# Nanobody substitutions against a response regulator receiver protein

The target is a response regulator receiver protein from Pseudomonadota.

Target sequence: MMSKQVLYVEDNEDNVYMLSRRLKRKGWEVDVAFTGEDGVKMASDKAYDLILMDLSLPGIDGWQATQILRDKGVATPIIALSAHAMQEHIDQAISAGANDFDSKPVDFTRLLEKMSKLGE

Starting nanobody: DVQLVESGGGLVQPGGSLRLSCAASGFTLSDYTMGWFRQAPGKEREFIGSIIWSDGLTFYAVSEKGRFTISRDNSKNTLYLQMNSLRPEDTAVYYCAARPFTGRGDLKYWGQGTLVTVSS

Here is the predicted structure of the unmutated complex.
Amino acid sequence: MMSKQVLYVEDNEDNVYMLSRRLKRKGWEVDVAFTGEDGVKMASDKAYDLILMDLSLPGIDGWQATQILRDKGVATPIIALSAHAMQEHIDQAISAGANDFDSKPVDFTRLLEKMSKLGE
Amino acid sequence: DVQLVESGGGLVQPGGSLRLSCAASGFTLSDYTMGWFRQAPGKEREFIGSIIWSDGLTFYAVSEKGRFTISRDNSKNTLYLQMNSLRPEDTAVYYCAARPFTGRGDLKYWGQGTLVTVSS
Repeated sequence: MMSKQVLYVEDNEDNVYMLSRRLKRKGWEVDVAFTGEDGVKMASDKAYDLILMDLSLPGIDGWQATQILRDKGVATPIIALSAHAMQEHIDQAISAGANDFDSKPVDFTRLLEKMSKLGE
Repeated sequence: DVQLVESGGGLVQPGGSLRLSCAASGFTLSDYTMGWFRQAPGKEREFIGSIIWSDGLTFYAVSEKGRFTISRDNSKNTLYLQMNSLRPEDTAVYYCAARPFTGRGDLKYWGQGTLVTVSS
């Protein structure tokens, strides 16, 4: 497989549009889930190289979605995305099984570096 | 025409149980995620839990303490919420909702609600 595949779990359509376009220009294939439930099912049904998991999701949140994926044996690297003011919640995401985190608003250069490192 | 109709609400004593039903018509439910929500007087609508219809996978809000169980009967196109050990703070209008399991999941159908009153 020549292209890397990422699952982006995010409920905000503007964030989805902006980040997905930038990632595609850098050679990523991007699938989108708009809820934590959809993200869990998609990541269970298809092998992605990486998951970008927004923590603030409708329905189950990103912390719970991350934990469920790990309980199901999904080992795919997960970068949690969190608003800057949620630092303690980032620590909870690592405890739930995320491999790294990054802040919102997204610094694309920093995020892309993390994605390249984990998507190996 | 797509419809969701909740039933089973009513007055119940603290510690009691109720089973709510949500009958769906006009849907191919295997394409949907369904959920239960509630709204207490003066409060924001609160997510209770959800189910991916096709495989029966259930998800519950982190705040749920194991008193509520979501299930489905595929032959009857009906979603259920079993509520046990009810407390006065569970008094609310309970809604079911359906959302397509797609990357364009901004469309959501809602029932009209069924009132649950927990009072001694």

The site combines charged helix residues, including target E37, D38 and K41, with nonpolar V40, I60 and I68 and neighbouring loops. Both chains are numbered sequentially, without an antibody numbering scheme. All structures and outcomes here are computed predictions, plausible but untested by experiment.

Each step alters the parent, the best nanobody so far. Residues belong to the nanobody unless marked as the target's.

## 1. F59→Y

F59 in CDR2 rests against target E37, V40, I60 and I68. What does adding a hydroxyl do?

Result: Predicted affinity is far lower, and no reliable pose emerges. This largely nonpolar patch probably accommodates a polar hydroxyl poorly.

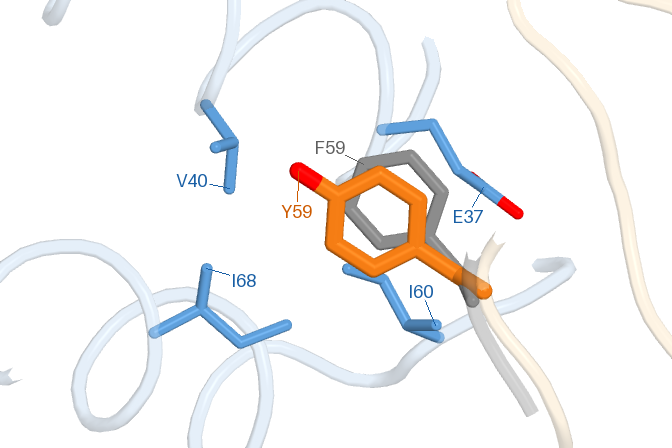
F59→Y, with the old side chain gray, the new one orange, and target E37, V40, I60 and I68 blue. Each close-up shows one of several predicted models, with close polar atoms joined by dashes; some don't hold up in repeat predictions, and the text doesn't count them.

## 2. T102→G

T102 in CDR3 grazes target F34 and D38. What happens without its side chain?

Result: The substitution is predicted to strengthen binding and is kept. The G102 backbone hydrogen-bonds to target D38, and R104 gains a salt bridge with target E13. Glycine's flexibility may let the loop settle closer.

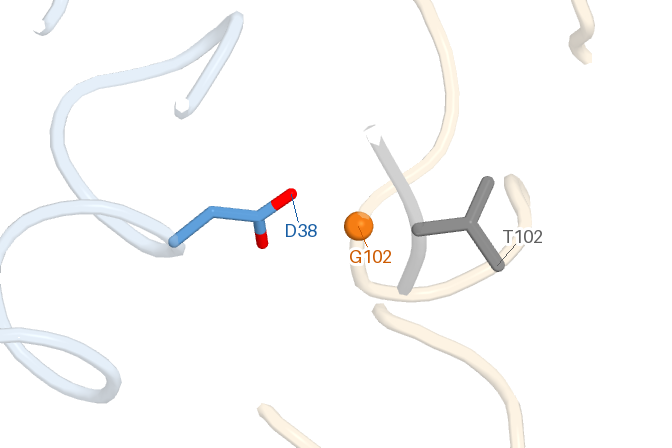
T102→G beside target D38.

## 3. I52→R

I52 in CDR2 lies against target E37 and K41. How does arginine fare here?

Result: It is expected to hurt badly, and the nanobody's placement becomes uncertain. A long, positive side chain may be crowded here or repelled by target K41.

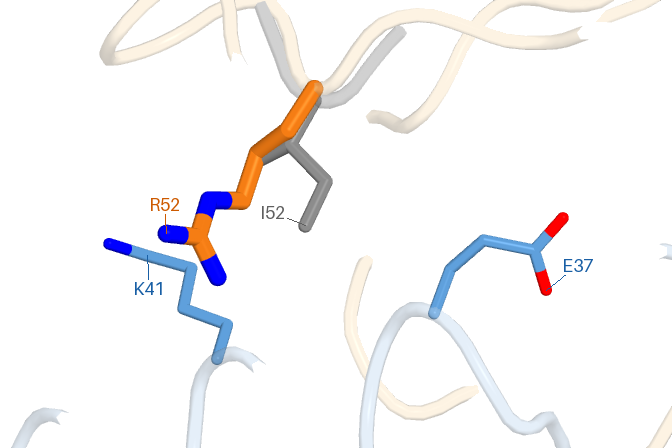
I52→R overlaid on the parent's pose, with target E37 and K41.

## 4. D106→N

D106 in CDR3 has no lasting target contact in the parent. Does its charge matter?

Result: Asparagine is predicted to weaken binding. N106 only brushes target E13, which does not explain the loss.

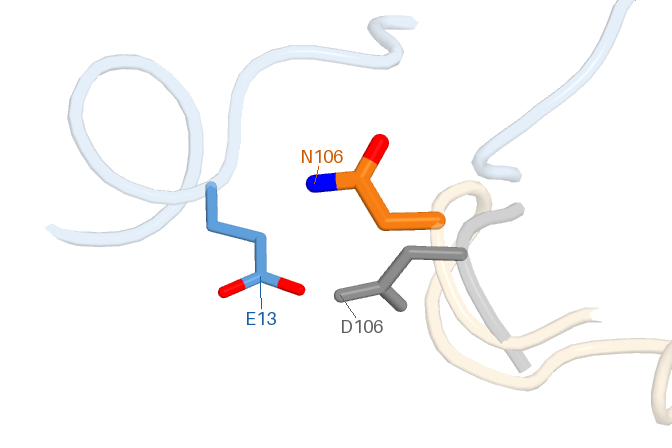
D106→N near target E13.

## 5. G105→P

G105 in CDR3 just reaches target F34. What does a rigid proline do?

Result: Predicted affinity is higher, and P105 joins the parent. Its ring sits against target F34 and P58, probably adding nonpolar contact while steadying the loop.

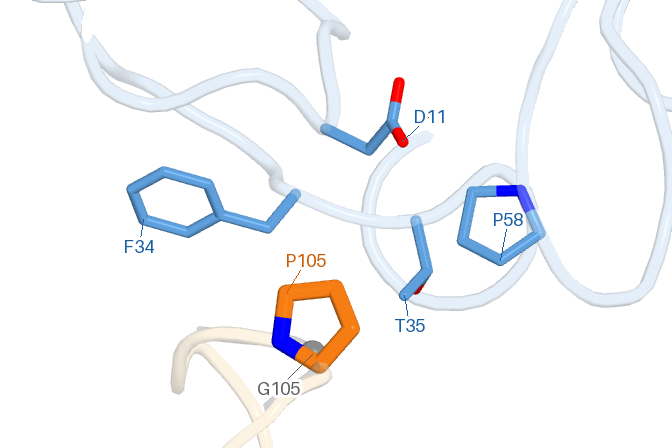
G105→P with target D11, F34, T35 and P58.

## 6. T33→V + G102→T + G103→P + P105→G

T33 in CDR1 skims target D38, and G103 skims target F34 and D38. G102 hydrogen-bonds to target D38, while P105 meets target F34 and P58. What if all four change?

Result: The set is predicted to impair binding severely, leaving no dependable pose. Undoing steps 2 and 5 probably contributes, though no substitution is isolated.

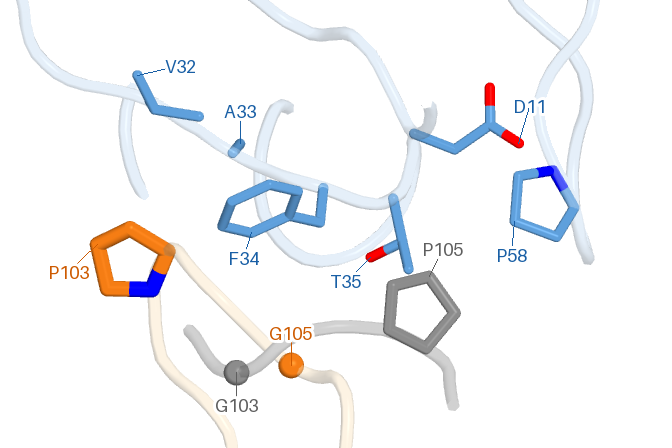
G103→P + P105→G overlaid on the parent's pose, near target F34, T35 and P58.

## 7. S50→K + R99→L

S50 in CDR2 hydrogen-bonds to target E37. R99 in CDR3 hydrogen-bonds to target T35 and pairs with target D38. Can the positive charge move from 99 to 50?

Result: Predicted affinity falls sharply. K50 forms a salt bridge with target E37, but L99 keeps only a faint contact with target T35. Lost arginine bonds, crowding at 50, or both could be responsible.

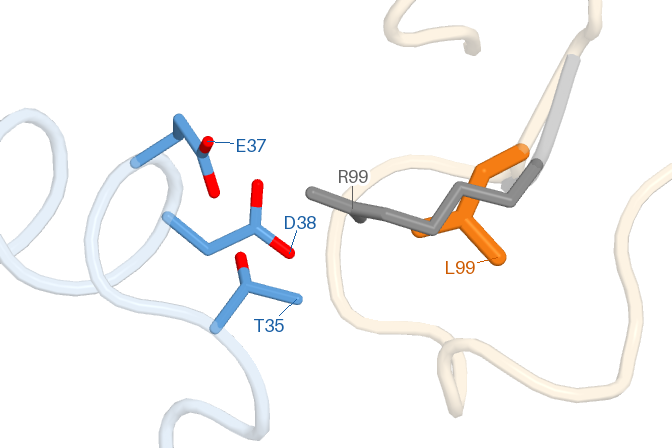
R99→L with target T35, E37 and D38.

## 8. P100→R + G102→T + G103→P + P105→G

P100 has no steady partner, while the other three line target F34, D38 and P58. How does this CDR3 compare?

Result: It is expected to hurt greatly, and no clear pose is found. The glycine and proline exchanges may reshape the loop, but their separate effects are unknown.

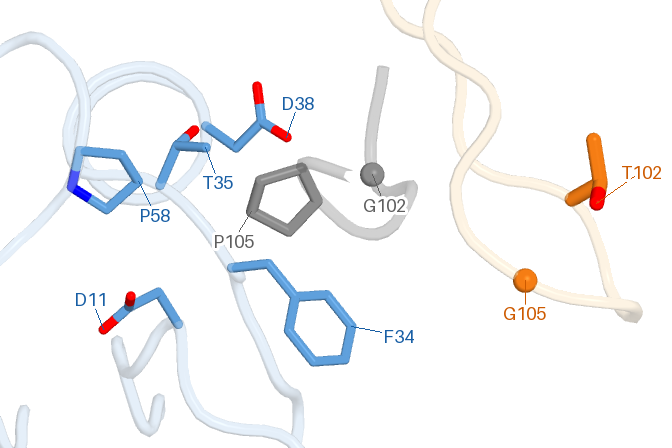
P105→G + G102→T overlaid on the parent's pose, near target F34, D38 and P58.

## 9. F59→L + R99→F + F101→Y + R104→I

F59 covers the target's nonpolar patch, and R99 bonds to target T35 and D38. F101 leans on target D38 and K41, and R104 on target E13 and F34. What follows from replacing them together?

Result: Binding is predicted to weaken drastically, with no trustworthy pose. Removing both arginines from an acidic surface is one plausible cause among several.

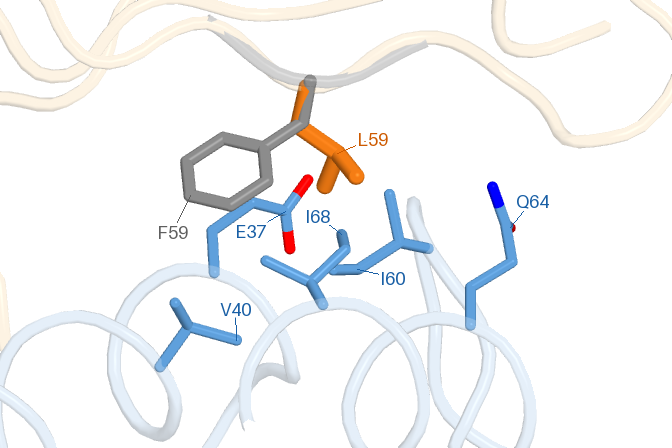
F59→L overlaid on the parent's pose, near target V40, I60 and I68.

## 10. G103→A + L107→Y

In CDR3, G103 lightly touches target F34 and D38, and L107 has no steady target contact. What do larger residues do?

Result: The pair is expected to help and is carried forward. Neither gains a contact, while R99 loses its hold on target T35 and R104 its packing against target F34. The contacts leave the gain unexplained.

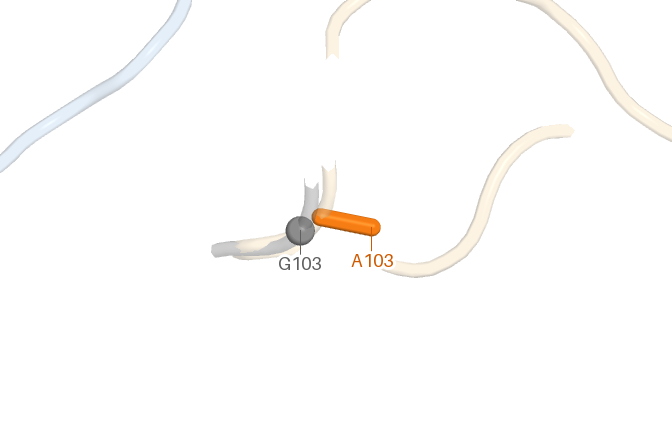
G103→A, with no target residue close enough to draw.

## 11. S50→G

S50 hydrogen-bonds to target E37. Is its side chain dispensable?

Result: Predicted affinity is much lower. The bond disappears and F59 loses contact with target V40 and I68, although D55, L57 and R99 gain contacts. Serine may help hold CDR2 in position.

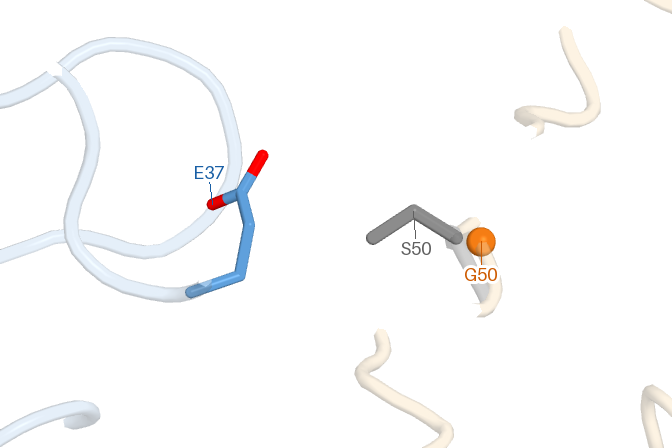
S50→G beside target E37.

## 12. D55→E + A103→G

D55 in CDR2 forms a salt bridge with target K41, and A103 grazes target F34 and D38. How do a longer acid and a restored glycine fare?

Result: Together they are predicted to impair binding. E55 keeps the bridge and R99 regains target T35, but E55 also approaches target D45. That repulsion may contribute, though A103→G cannot be excluded.

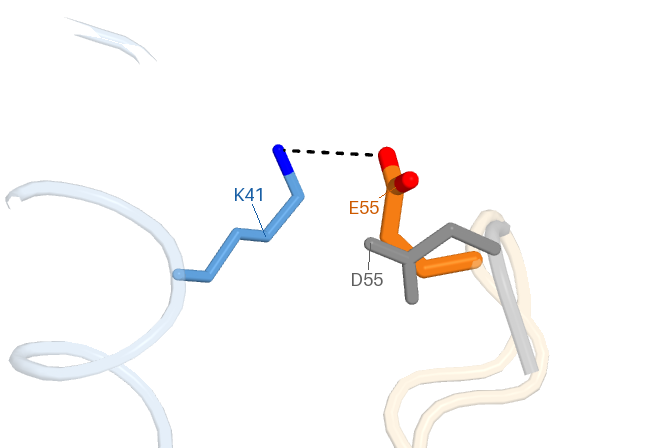
D55→E beside target K41.

## 13. D55→Y + L57→M

D55 pairs with target K41, while its CDR2 neighbour L57 skims target V40 and K72. What do tyrosine and methionine bring?

Result: A large drop in affinity is predicted. Y55 lies against target K41 without a salt bridge, and M57 stays peripheral. The lost charge pair is a likely cause, but it is not tested alone.

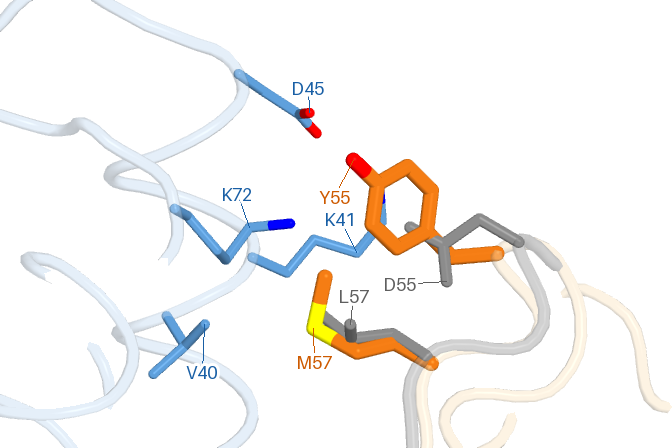
D55→Y + L57→M with target V40, K41, D45 and K72.

## 14. S50→D

Can aspartate replace the serine that hydrogen-bonds to target E37?

Result: The substitution is expected to hurt. D50 sits against target E37 without the hydrogen bond, and the two negative charges probably repel.

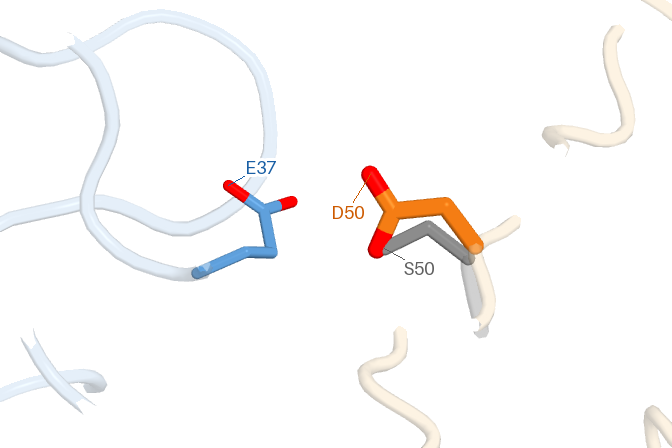
S50→D beside target E37.

## 15. D55→S + L57→R + P105→G + D106→L

D55 pairs with target K41, L57 brushes target V40 and K72, P105 rests on target P58, and D106 has no steady partner. What is the effect of changing all four?

Result: Predicted affinity is far lower, and the pose is unresolved. Losing both the salt bridge and the proline ring may account for this.

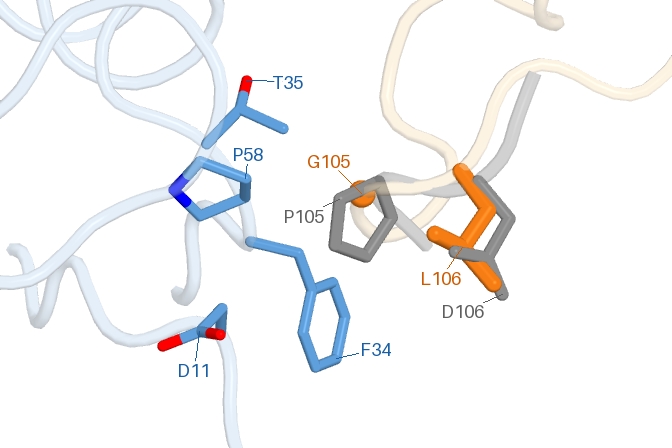
P105→G + D106→L overlaid on the parent's pose, near target F34 and P58.

## 16. F101→Y + G102→T + P105→G + D106→L

F101 contacts target D38 and K41, G102 bonds to target D38, and P105 meets target P58. D106 lacks a stable contact. How does this combination fare?

Result: It is predicted to weaken binding greatly and gives no convincing pose. Reversing steps 2 and 5 is again a possible cause, so F101→Y and D106→L cannot be judged individually.

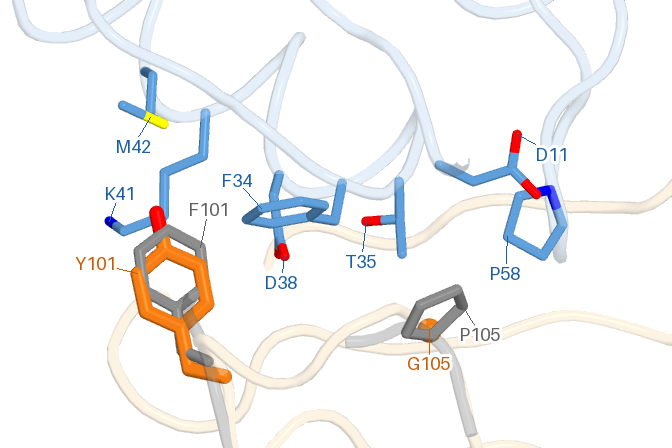
F101→Y + P105→G with target F34, D38, K41 and P58.

## 17. S30→D + T33→V + A103→G + R104→Y

S30 in CDR1 has no steady target contact, T33 grazes target D38, and A103 grazes target F34 and D38. R104 forms a salt bridge with target E13. What happens when both loops change?

Result: The set is predicted to improve binding and becomes the parent. Y104 hydrogen-bonds to target E13 and lies against target E13 and F34. R99 regains target T35 and adds a salt bridge with target E37. Tyrosine may suit this mixed polar and aromatic surface, but the other substitutions could share the credit despite unchanged contacts.

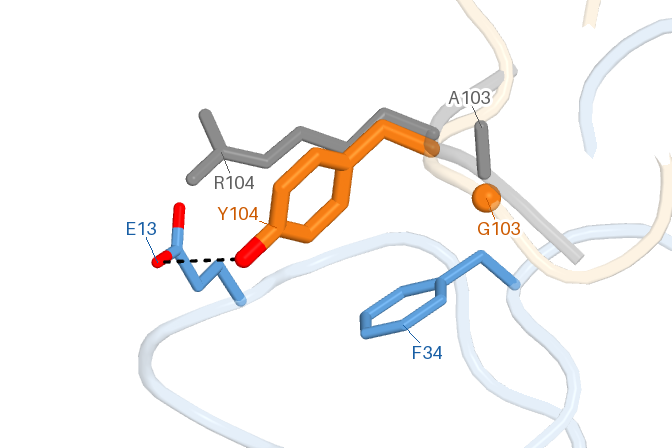
R104→Y + A103→G with target E13 and F34.

## 18. S50→K

S50 still hydrogen-bonds to target E37. What does lysine do with R99 retained?

Result: It is expected to hurt severely, and the nanobody cannot be placed reliably. Despite its complementary charge, lysine is probably too long for this position.

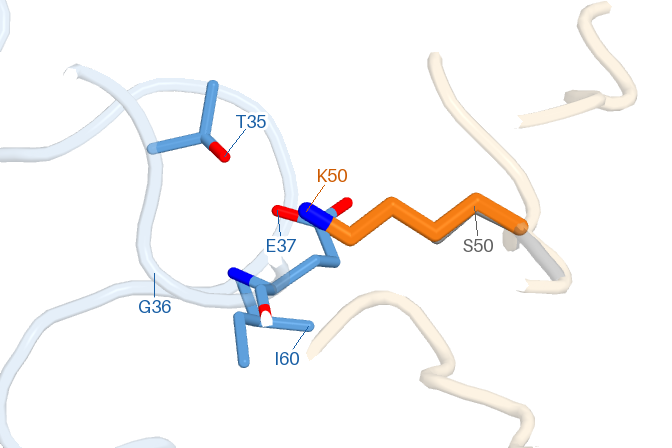
S50→K overlaid on the parent's pose, with target T35, G36, E37 and I60.

## The final design and what the predictions favor

The best design comes from step 17, with predicted affinity far higher than the start's. It carries S30→D + T33→V + T102→G + R104→Y + G105→P + L107→Y.

Final nanobody: DVQLVESGGGLVQPGGSLRLSCAASGFTLDDYVMGWFRQAPGKEREFIGSIIWSDGLTFYAVSEKGRFTISRDNSKNTLYLQMNSLRPEDTAVYYCAARPFGGYPDYKYWGQGTLVTVSS

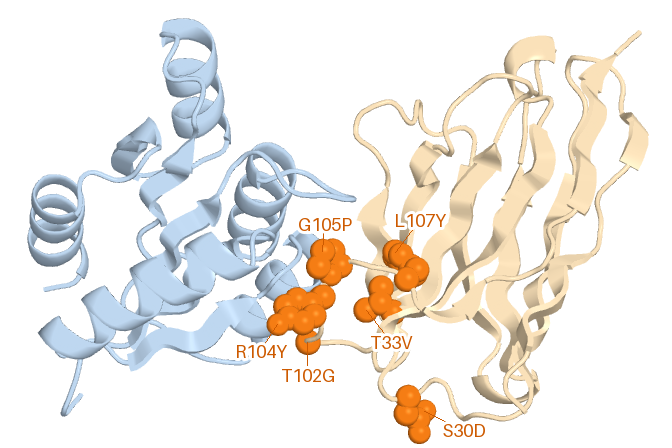
The final complex, with the target pale blue, the nanobody pale orange, and side chains that differ from the start as orange spheres.

In CDR2, the predictions favor a small hydrogen-bond donor, S50, facing target E37, and nonpolar I52 and the short acid D55 beside target K41. F59 supplies an aromatic ring for target V40, I60 and I68. Framework residues F47, Y60 and V62 contact target G59 or Q64 but are never varied.

In CDR3, they favor positive R99 against target E37 and D38, with F101 packed alongside and a glycine at 102 whose backbone reaches target D38. Proline at 105 suits target F34 and P58, and the best design offers target E13 and F34 a polar aromatic, Y104.

The predictions argue against glycine or a charged residue at 50, arginine at 52, tyrosine at 59 and asparagine at 106. They also disfavor combinations that give up D55, R99, G102 or P105.